Designing a nanobody against a Bacilli SCP2 sterol-binding domain-containing protein

The target, an SCP2 sterol-binding domain-containing protein from Bacilli, or one domain of it: MSAQEVLQKIVEKVNREPGEVQGMNVIYQFELSNQETHQVRLHHDQAAYTEGSPEKADCTLICSQENFIKLVEGKLNPTTAMMTGKLKIKGNLSLAVKLQSILKAYQ

The starting binder, a nanobody of 117 residues: QLQLVESGGGLVQAGGSLRLSCTASGSAAIMGWFRQGPGKEREFVAVIDKIEGSIYYVDSVKGRFTISRDNAKNTLYLQMNSLKSEDTAVYYCAALPMVDGVSKTYWGKGTRVTVSS

The site combines a largely nonpolar helical surface, made of target T79, T80, M82, M83, T84, L93 and V97, with a strand running through target K88, I89 and K90. At the start, binder I30, F34 and L96 gather around target M83, while binder S103 pairs its backbone with that of target I89.

All mutations are in the binder, and residues belong to the binder unless labelled as the target's. Numbering is sequential along each chain and follows no antibody scheme. The structures and the effects of each mutation are inferred from computation, not measured.

Would G32→K, G101→E and S103→T together help or hurt the predicted interaction with the target?

Result: Hurt, and badly. G32 only grazes target M83, and G101 lies lightly against target I89, K90 and G91. The variant has no reliable modelled placement, so its new contacts are unknown. Long, charged side chains may not fit where the glycines sit. The starting design remains the parent sequence, the one that further mutations build on.

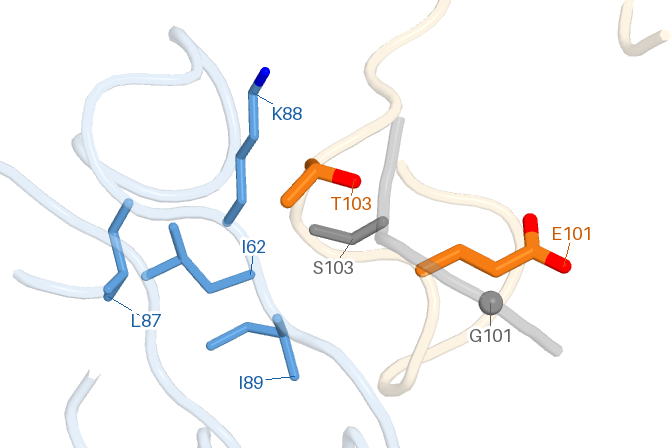
S103→T and G101→E are overlaid on the parent pose near target I62, L87, K88 and I89, with old side chains gray, new ones orange and target residues blue. Throughout, dashed lines are the polar contacts of just the one model drawn; the description keeps to bonds found in a majority of the models.

Which predicted tag fits the variant with E52→R, A94→W and G101→Q: better, worse or tie?

Result: Worse, by a wide margin. In the parent sequence, E52 rests on target V97, A94 brushes target M83 and G101 skims the target strand. No convincing complex emerges after the change, perhaps because tryptophan and glutamine crowd spaces suited to small residues.

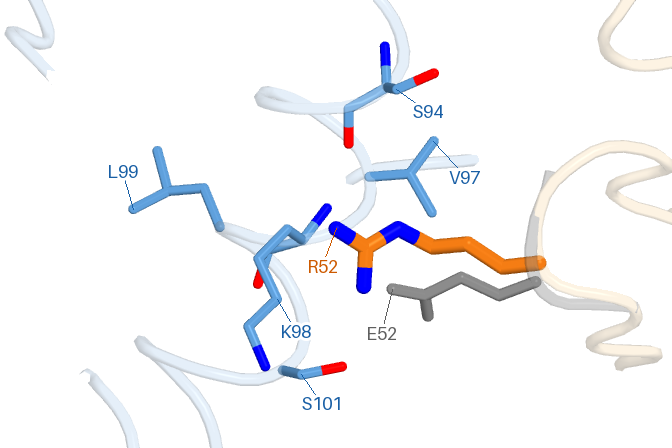
E52→R is overlaid on the parent pose near target S94, V97 and K98.

Which direction does predicted affinity move with Y56→H, L96→K and S103→A?

Result: Sharply downward. Beforehand, Y56 touches target N77, S103 hydrogen-bonds to target I89, and L96 nestles among target M82, M83 and L93. Afterward the binder's position is uncertain. Burying a lysine charge among those nonpolar residues is a plausible cost, though it is not tested alone.

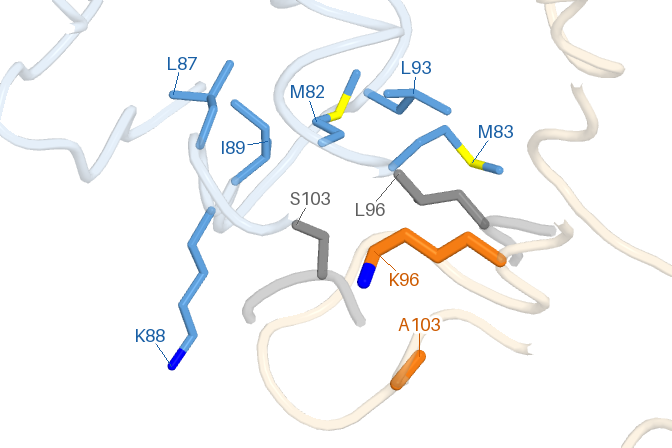
L96→K and S103→A appear with target M82, M83, I89 and L93.

If we make E52→L, V102→I and S103→T, do we lose predicted affinity?

Result: No, we gain it. L52 keeps the contact with target V97, and T103 keeps the hydrogen bonds to the backbone of target I89. Where V102 meets only target K88, I102 also reaches target K90, so its extra carbon may cover more of the lysines' nonpolar stems. All three mutations enter the parent sequence.

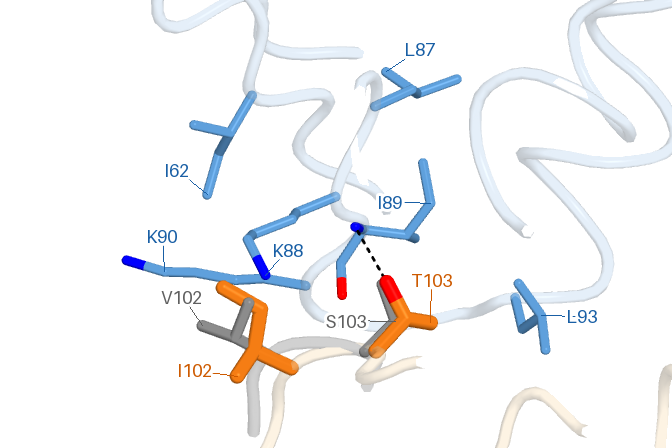
S103→T and V102→I appear with target I62, K88, I89 and K90.

Does combining I51→N, Y56→S and I102→P improve modelled binding?

Result: No, it makes predicted binding much worse. I51 lies against target L93 and S94, I102 covers the two target lysines, and Y56 now has no lasting contact. The variant cannot be placed with confidence. Asparagine may suit the nonpolar contact poorly, and proline could distort the backbone pairing next door.

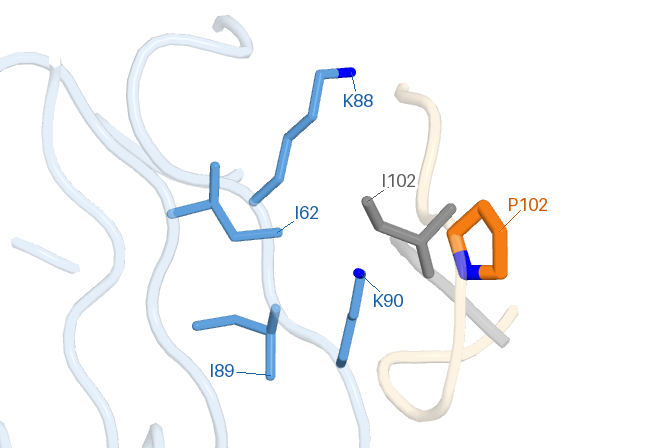
I102→P is overlaid on the parent pose near target I62, K88, I89 and K90.

Is the variant with I30→Y, A94→M and T105→F predicted to bind more strongly?

Result: No, it is predicted to bind far more weakly. All three original residues border target M83, and T105 hydrogen-bonds to the backbone of target M82 and M83. The new arrangement is unresolved, but every replacement adds bulk, and phenylalanine lacks threonine's hydrogen-bonding hydroxyl.

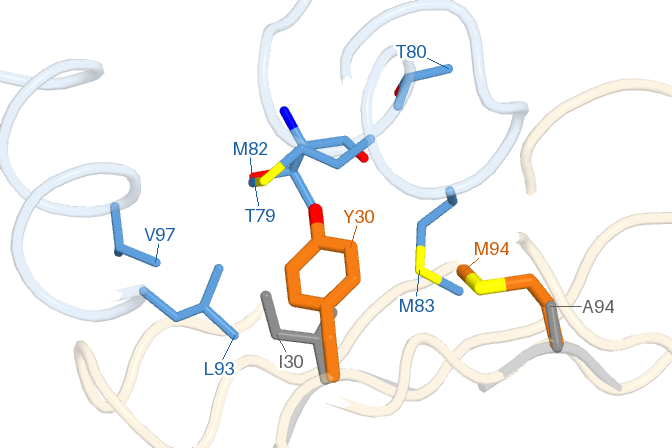
I30→Y and A94→M are overlaid on the parent pose near target T79, M82, M83 and L93.

Would V99→P help or hurt the computed interaction?

Result: Hurt. V99 has no consistent partner, whereas in the variant both P99 and M98 press on target L93. These added contacts do not explain the decline. Proline's ring may restrict the loop unfavorably.

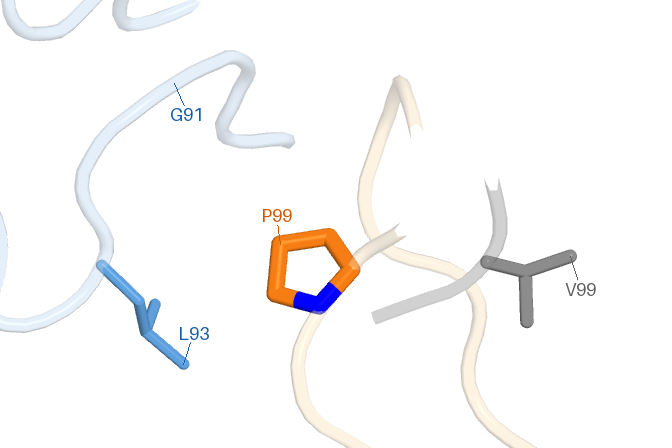
V99→P appears near target G91 and L93, with the parent binder overlaid on the variant's pose.

Is the variant with L52→E and T103→S predicted to be better, worse or a tie?

Result: Tie. Either residue at 52 contacts target V97, and either residue at 103 bonds to target I89. This variant differs from the start only by V102→I, which points to that mutation as the source of the earlier gain. The parent sequence keeps L52 and T103.

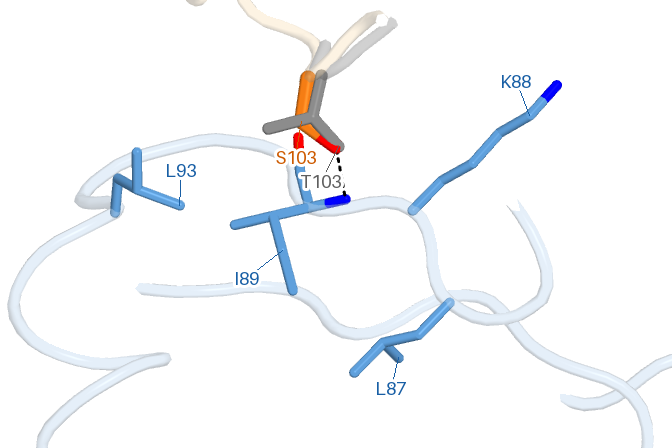
T103→S appears with target L87, K88, I89 and L93.

Which way does expected affinity move with I30→L, I51→L and Y56→F?

Result: Downward. Position 30 keeps target M83 but loses target L93. Position 51 also leaves target L93 and only grazes target S94, while F56 skims target N77 and Q100. New contacts from F34, L52 and T103, to target T80, S94 and L93 respectively, apparently do not compensate. Side-chain shape may matter here even when nonpolar character is kept.

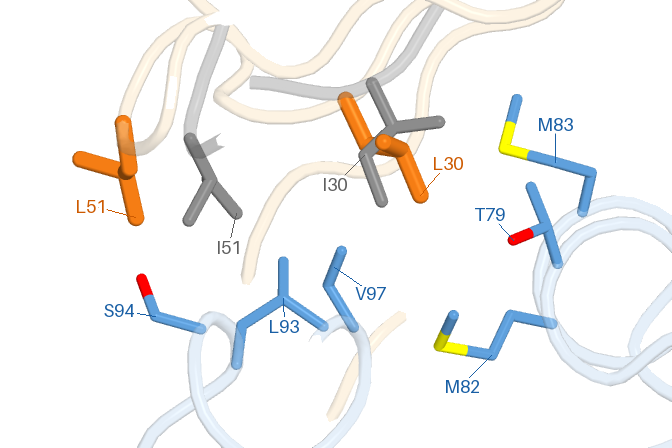
I30→L and I51→L appear with target M83, L93, S94 and V97.

If we make I51→Q and T103→E, do we lose modelled affinity?

Result: Yes, predicted affinity falls steeply. I51 normally meets target L93 and S94, and T103 bonds to target I89, but the variant has no dependable pose. Glutamine brings polarity to a nonpolar contact, and glutamate cannot donate a side-chain hydrogen bond as serine and threonine can. Either could be responsible.

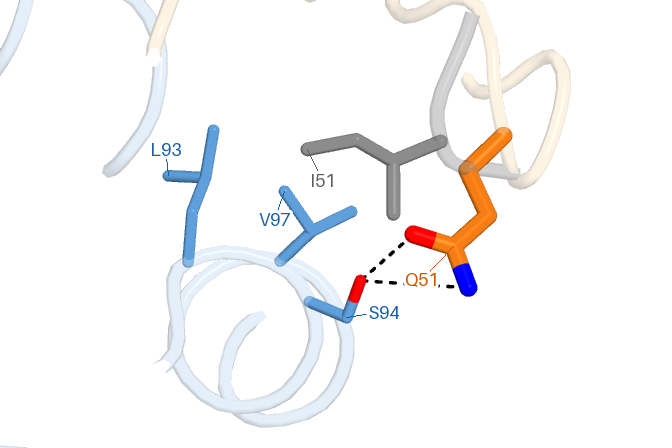
I51→Q appears with target L93, S94 and V97.

Does pairing I51→V with L52→F improve predicted binding?

Result: No, predicted binding gets worse. The shorter V51 retains target S94 but no longer reaches target L93, and F52 rests on target V97 as leucine does. The lost nonpolar contact is a possible cause, although the two mutations are not separated.

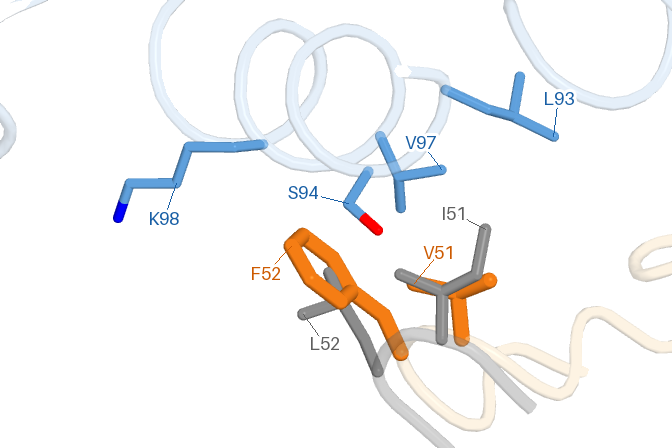
L52→F and I51→V appear with target L93, S94, V97 and K98.

Is the variant with I30→A, A95→D and L96→W expected to bind more strongly?

Result: No, it is expected to bind much more weakly. I30 and L96 flank target M83, also touching target L93 and M82 respectively, and A95 sits at the edge of contact. No trustworthy complex is found. The mutations could leave a gap, bury a charge and add excess bulk within one patch.

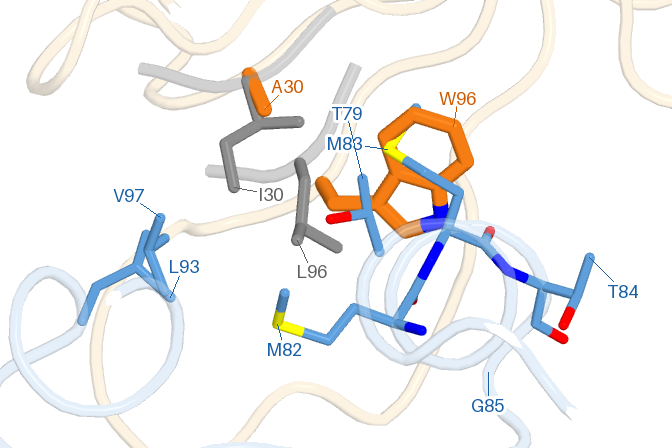
I30→A and L96→W are overlaid on the parent pose near target T79, M82, M83 and L93.

Would G32→D, Y56→F and A95→L help or hurt the modelled interaction?

Result: Hurt, severely. G32 and A95 just reach target M83, and Y56 has no stable partner. The variant's contacts cannot be assigned, but charge or crowding beside that methionine again seems a reasonable explanation.

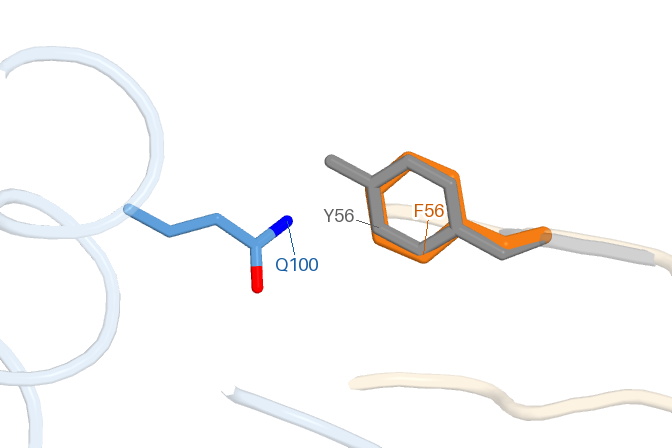
Y56→F is overlaid on the parent pose near target Q100.

How does the prediction tag the variant with A29→F and M31→I: better, worse or tie?

Result: Better. A29 scarcely reaches target L93, whereas F29 lies against it, a natural pairing of nonpolar groups. Position 31 remains marginal to target M83. Elsewhere, M98 gains target L93 and D49 gains packing and a hydrogen bond with target T79, while V47 leaves target T79 and I51 leaves target S94. The ring may drive the gain, but neither mutation is tested alone. Both join the parent sequence.

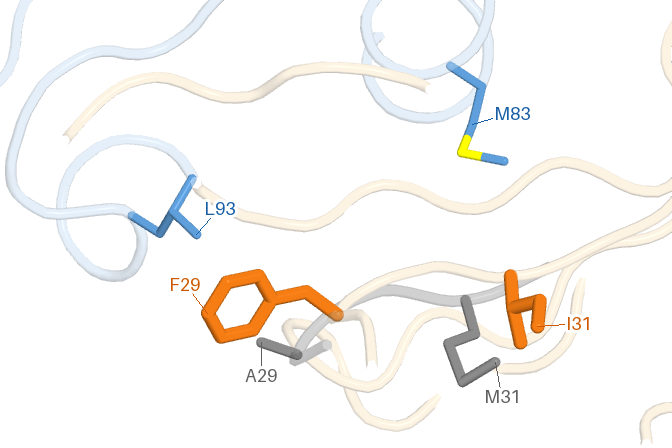
A29→F and M31→I appear with target M83 and L93.

Which direction does computed affinity move with L96→Y?

Result: Far downward. L96 sits against target M82, and this one mutation leaves the binder without a credible placement. Tyrosine is probably too large or too polar for the space, which fits the poor showing of the variants carrying tryptophan or lysine here.

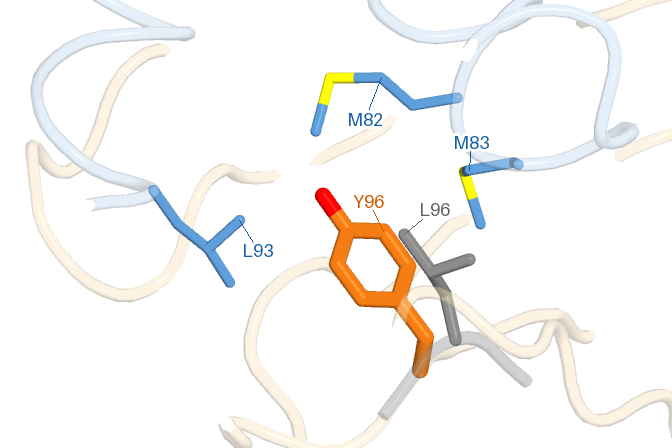
L96→Y appears with target M82, M83 and L93.

If we make M98→I, G101→Q and T103→M, do we lose predicted affinity?

Result: Yes, a large fall is predicted. In the parent sequence, M98 touches target L93, and G101 and T103 form backbone hydrogen bonds with target G91 and I89 respectively. The variant finds no clear position. Losing glycine's flexibility or threonine's hydroxyl could undo this pairing.

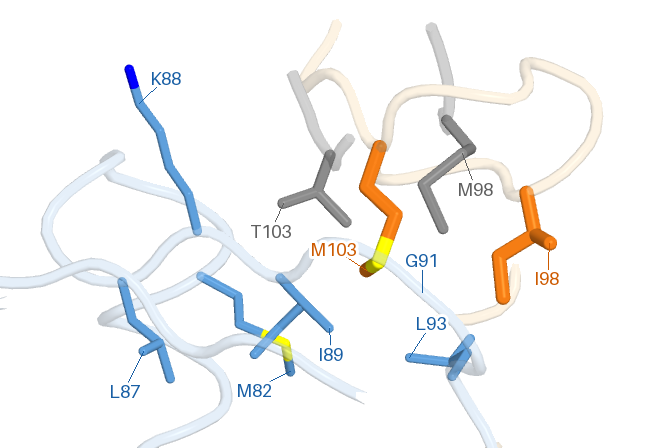
T103→M and M98→I appear with target M82, I89, G91 and L93.

Does I51→L on its own improve modelled binding?

Result: Yes, predicted binding improves. I51 now touches target L93 and V97, while L51 keeps only target L93, so the contacts do not explain the gain. The earlier decline with L51 may reflect its companion mutations or the different parent sequence. L51 is carried forward.

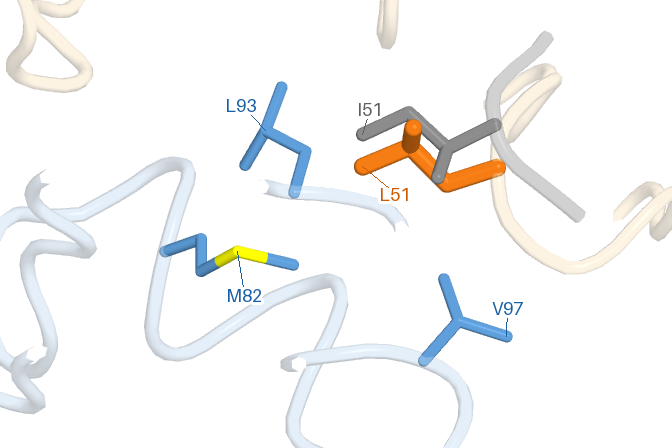
I51→L appears with target M82, L93 and V97.

Is the D49→G variant predicted to bind more strongly?

Result: No, it is predicted to bind far more weakly. Glycine gives up the aspartate's hydrogen bond and packing with target T79. Y56, which by now also rests on that threonine, loses it, although V47 regains it. The aspartate seems to organize this corner of the interface, and glycine may also loosen the binder's backbone.

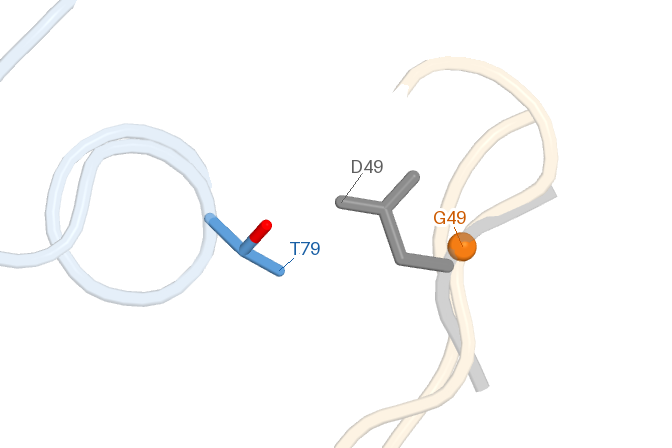
D49→G appears with target T79.

Would K50→G, S54→R and V99→P help or hurt the predicted interaction?

Result: Hurt, greatly. Positions 50 and 54 have no persistent target contact before or after. P99 again gains target L93 and V47 gains target T79, but the backbone hydrogen bond between G101 and target G91 disappears. A loop distorted by proline would fit both P99 variants, though the other mutations may contribute.

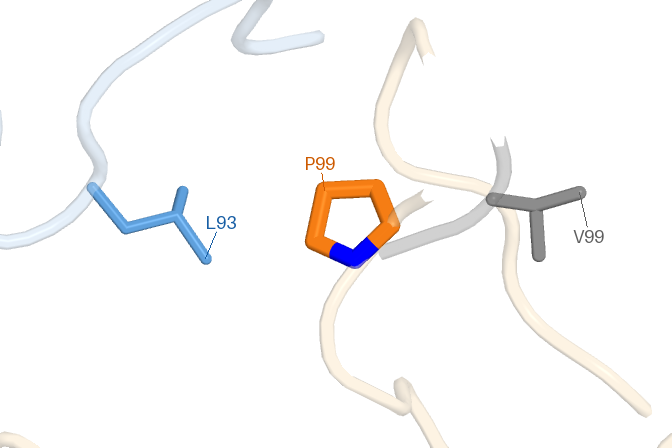
V99→P appears with target L93.

The best design carries A29→F, M31→I, I51→L, E52→L, V102→I and S103→T. It is predicted to bind far better than the start, with a confidently modelled interface.

Its sequence: QLQLVESGGGLVQAGGSLRLSCTASGSAFIIGWFRQGPGKEREFVAVIDKLLGSIYYVDSVKGRFTISRDNAKNTLYLQMNSLKSEDTAVYYCAALPMVDGITKTYWGKGTRVTVSS

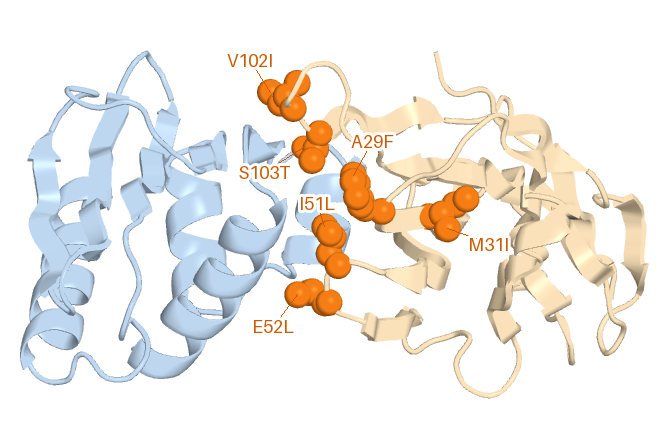
The whole final complex shows the target in pale blue and the binder in pale orange, with side chains that differ from the start as orange spheres.

The predictions favor a closely fitted nonpolar cover for the target helices. F29, L51 and M98 surround target L93, while I30, F34 and L96 cover target M82 and M83, and F44 meets target T80. Position 52, beside target V97, appears to accept leucine or glutamate.

They also favor specific polar anchors: aspartate at 49 for target T79, glycine at 101 for target G91, serine or threonine at 103 for target I89, and threonine at 105 for the backbone of target M82 and M83. Isoleucine at 102 supports the strand pairing by spanning target K88 and K90.

The clearest things to avoid are tyrosine at 96, glycine at 49 and proline at 99, each unfavorable on its own. Combined mutations also argue, less directly, against bulk or charge at 32, 94, 95 and 101, and against polar side chains at 51.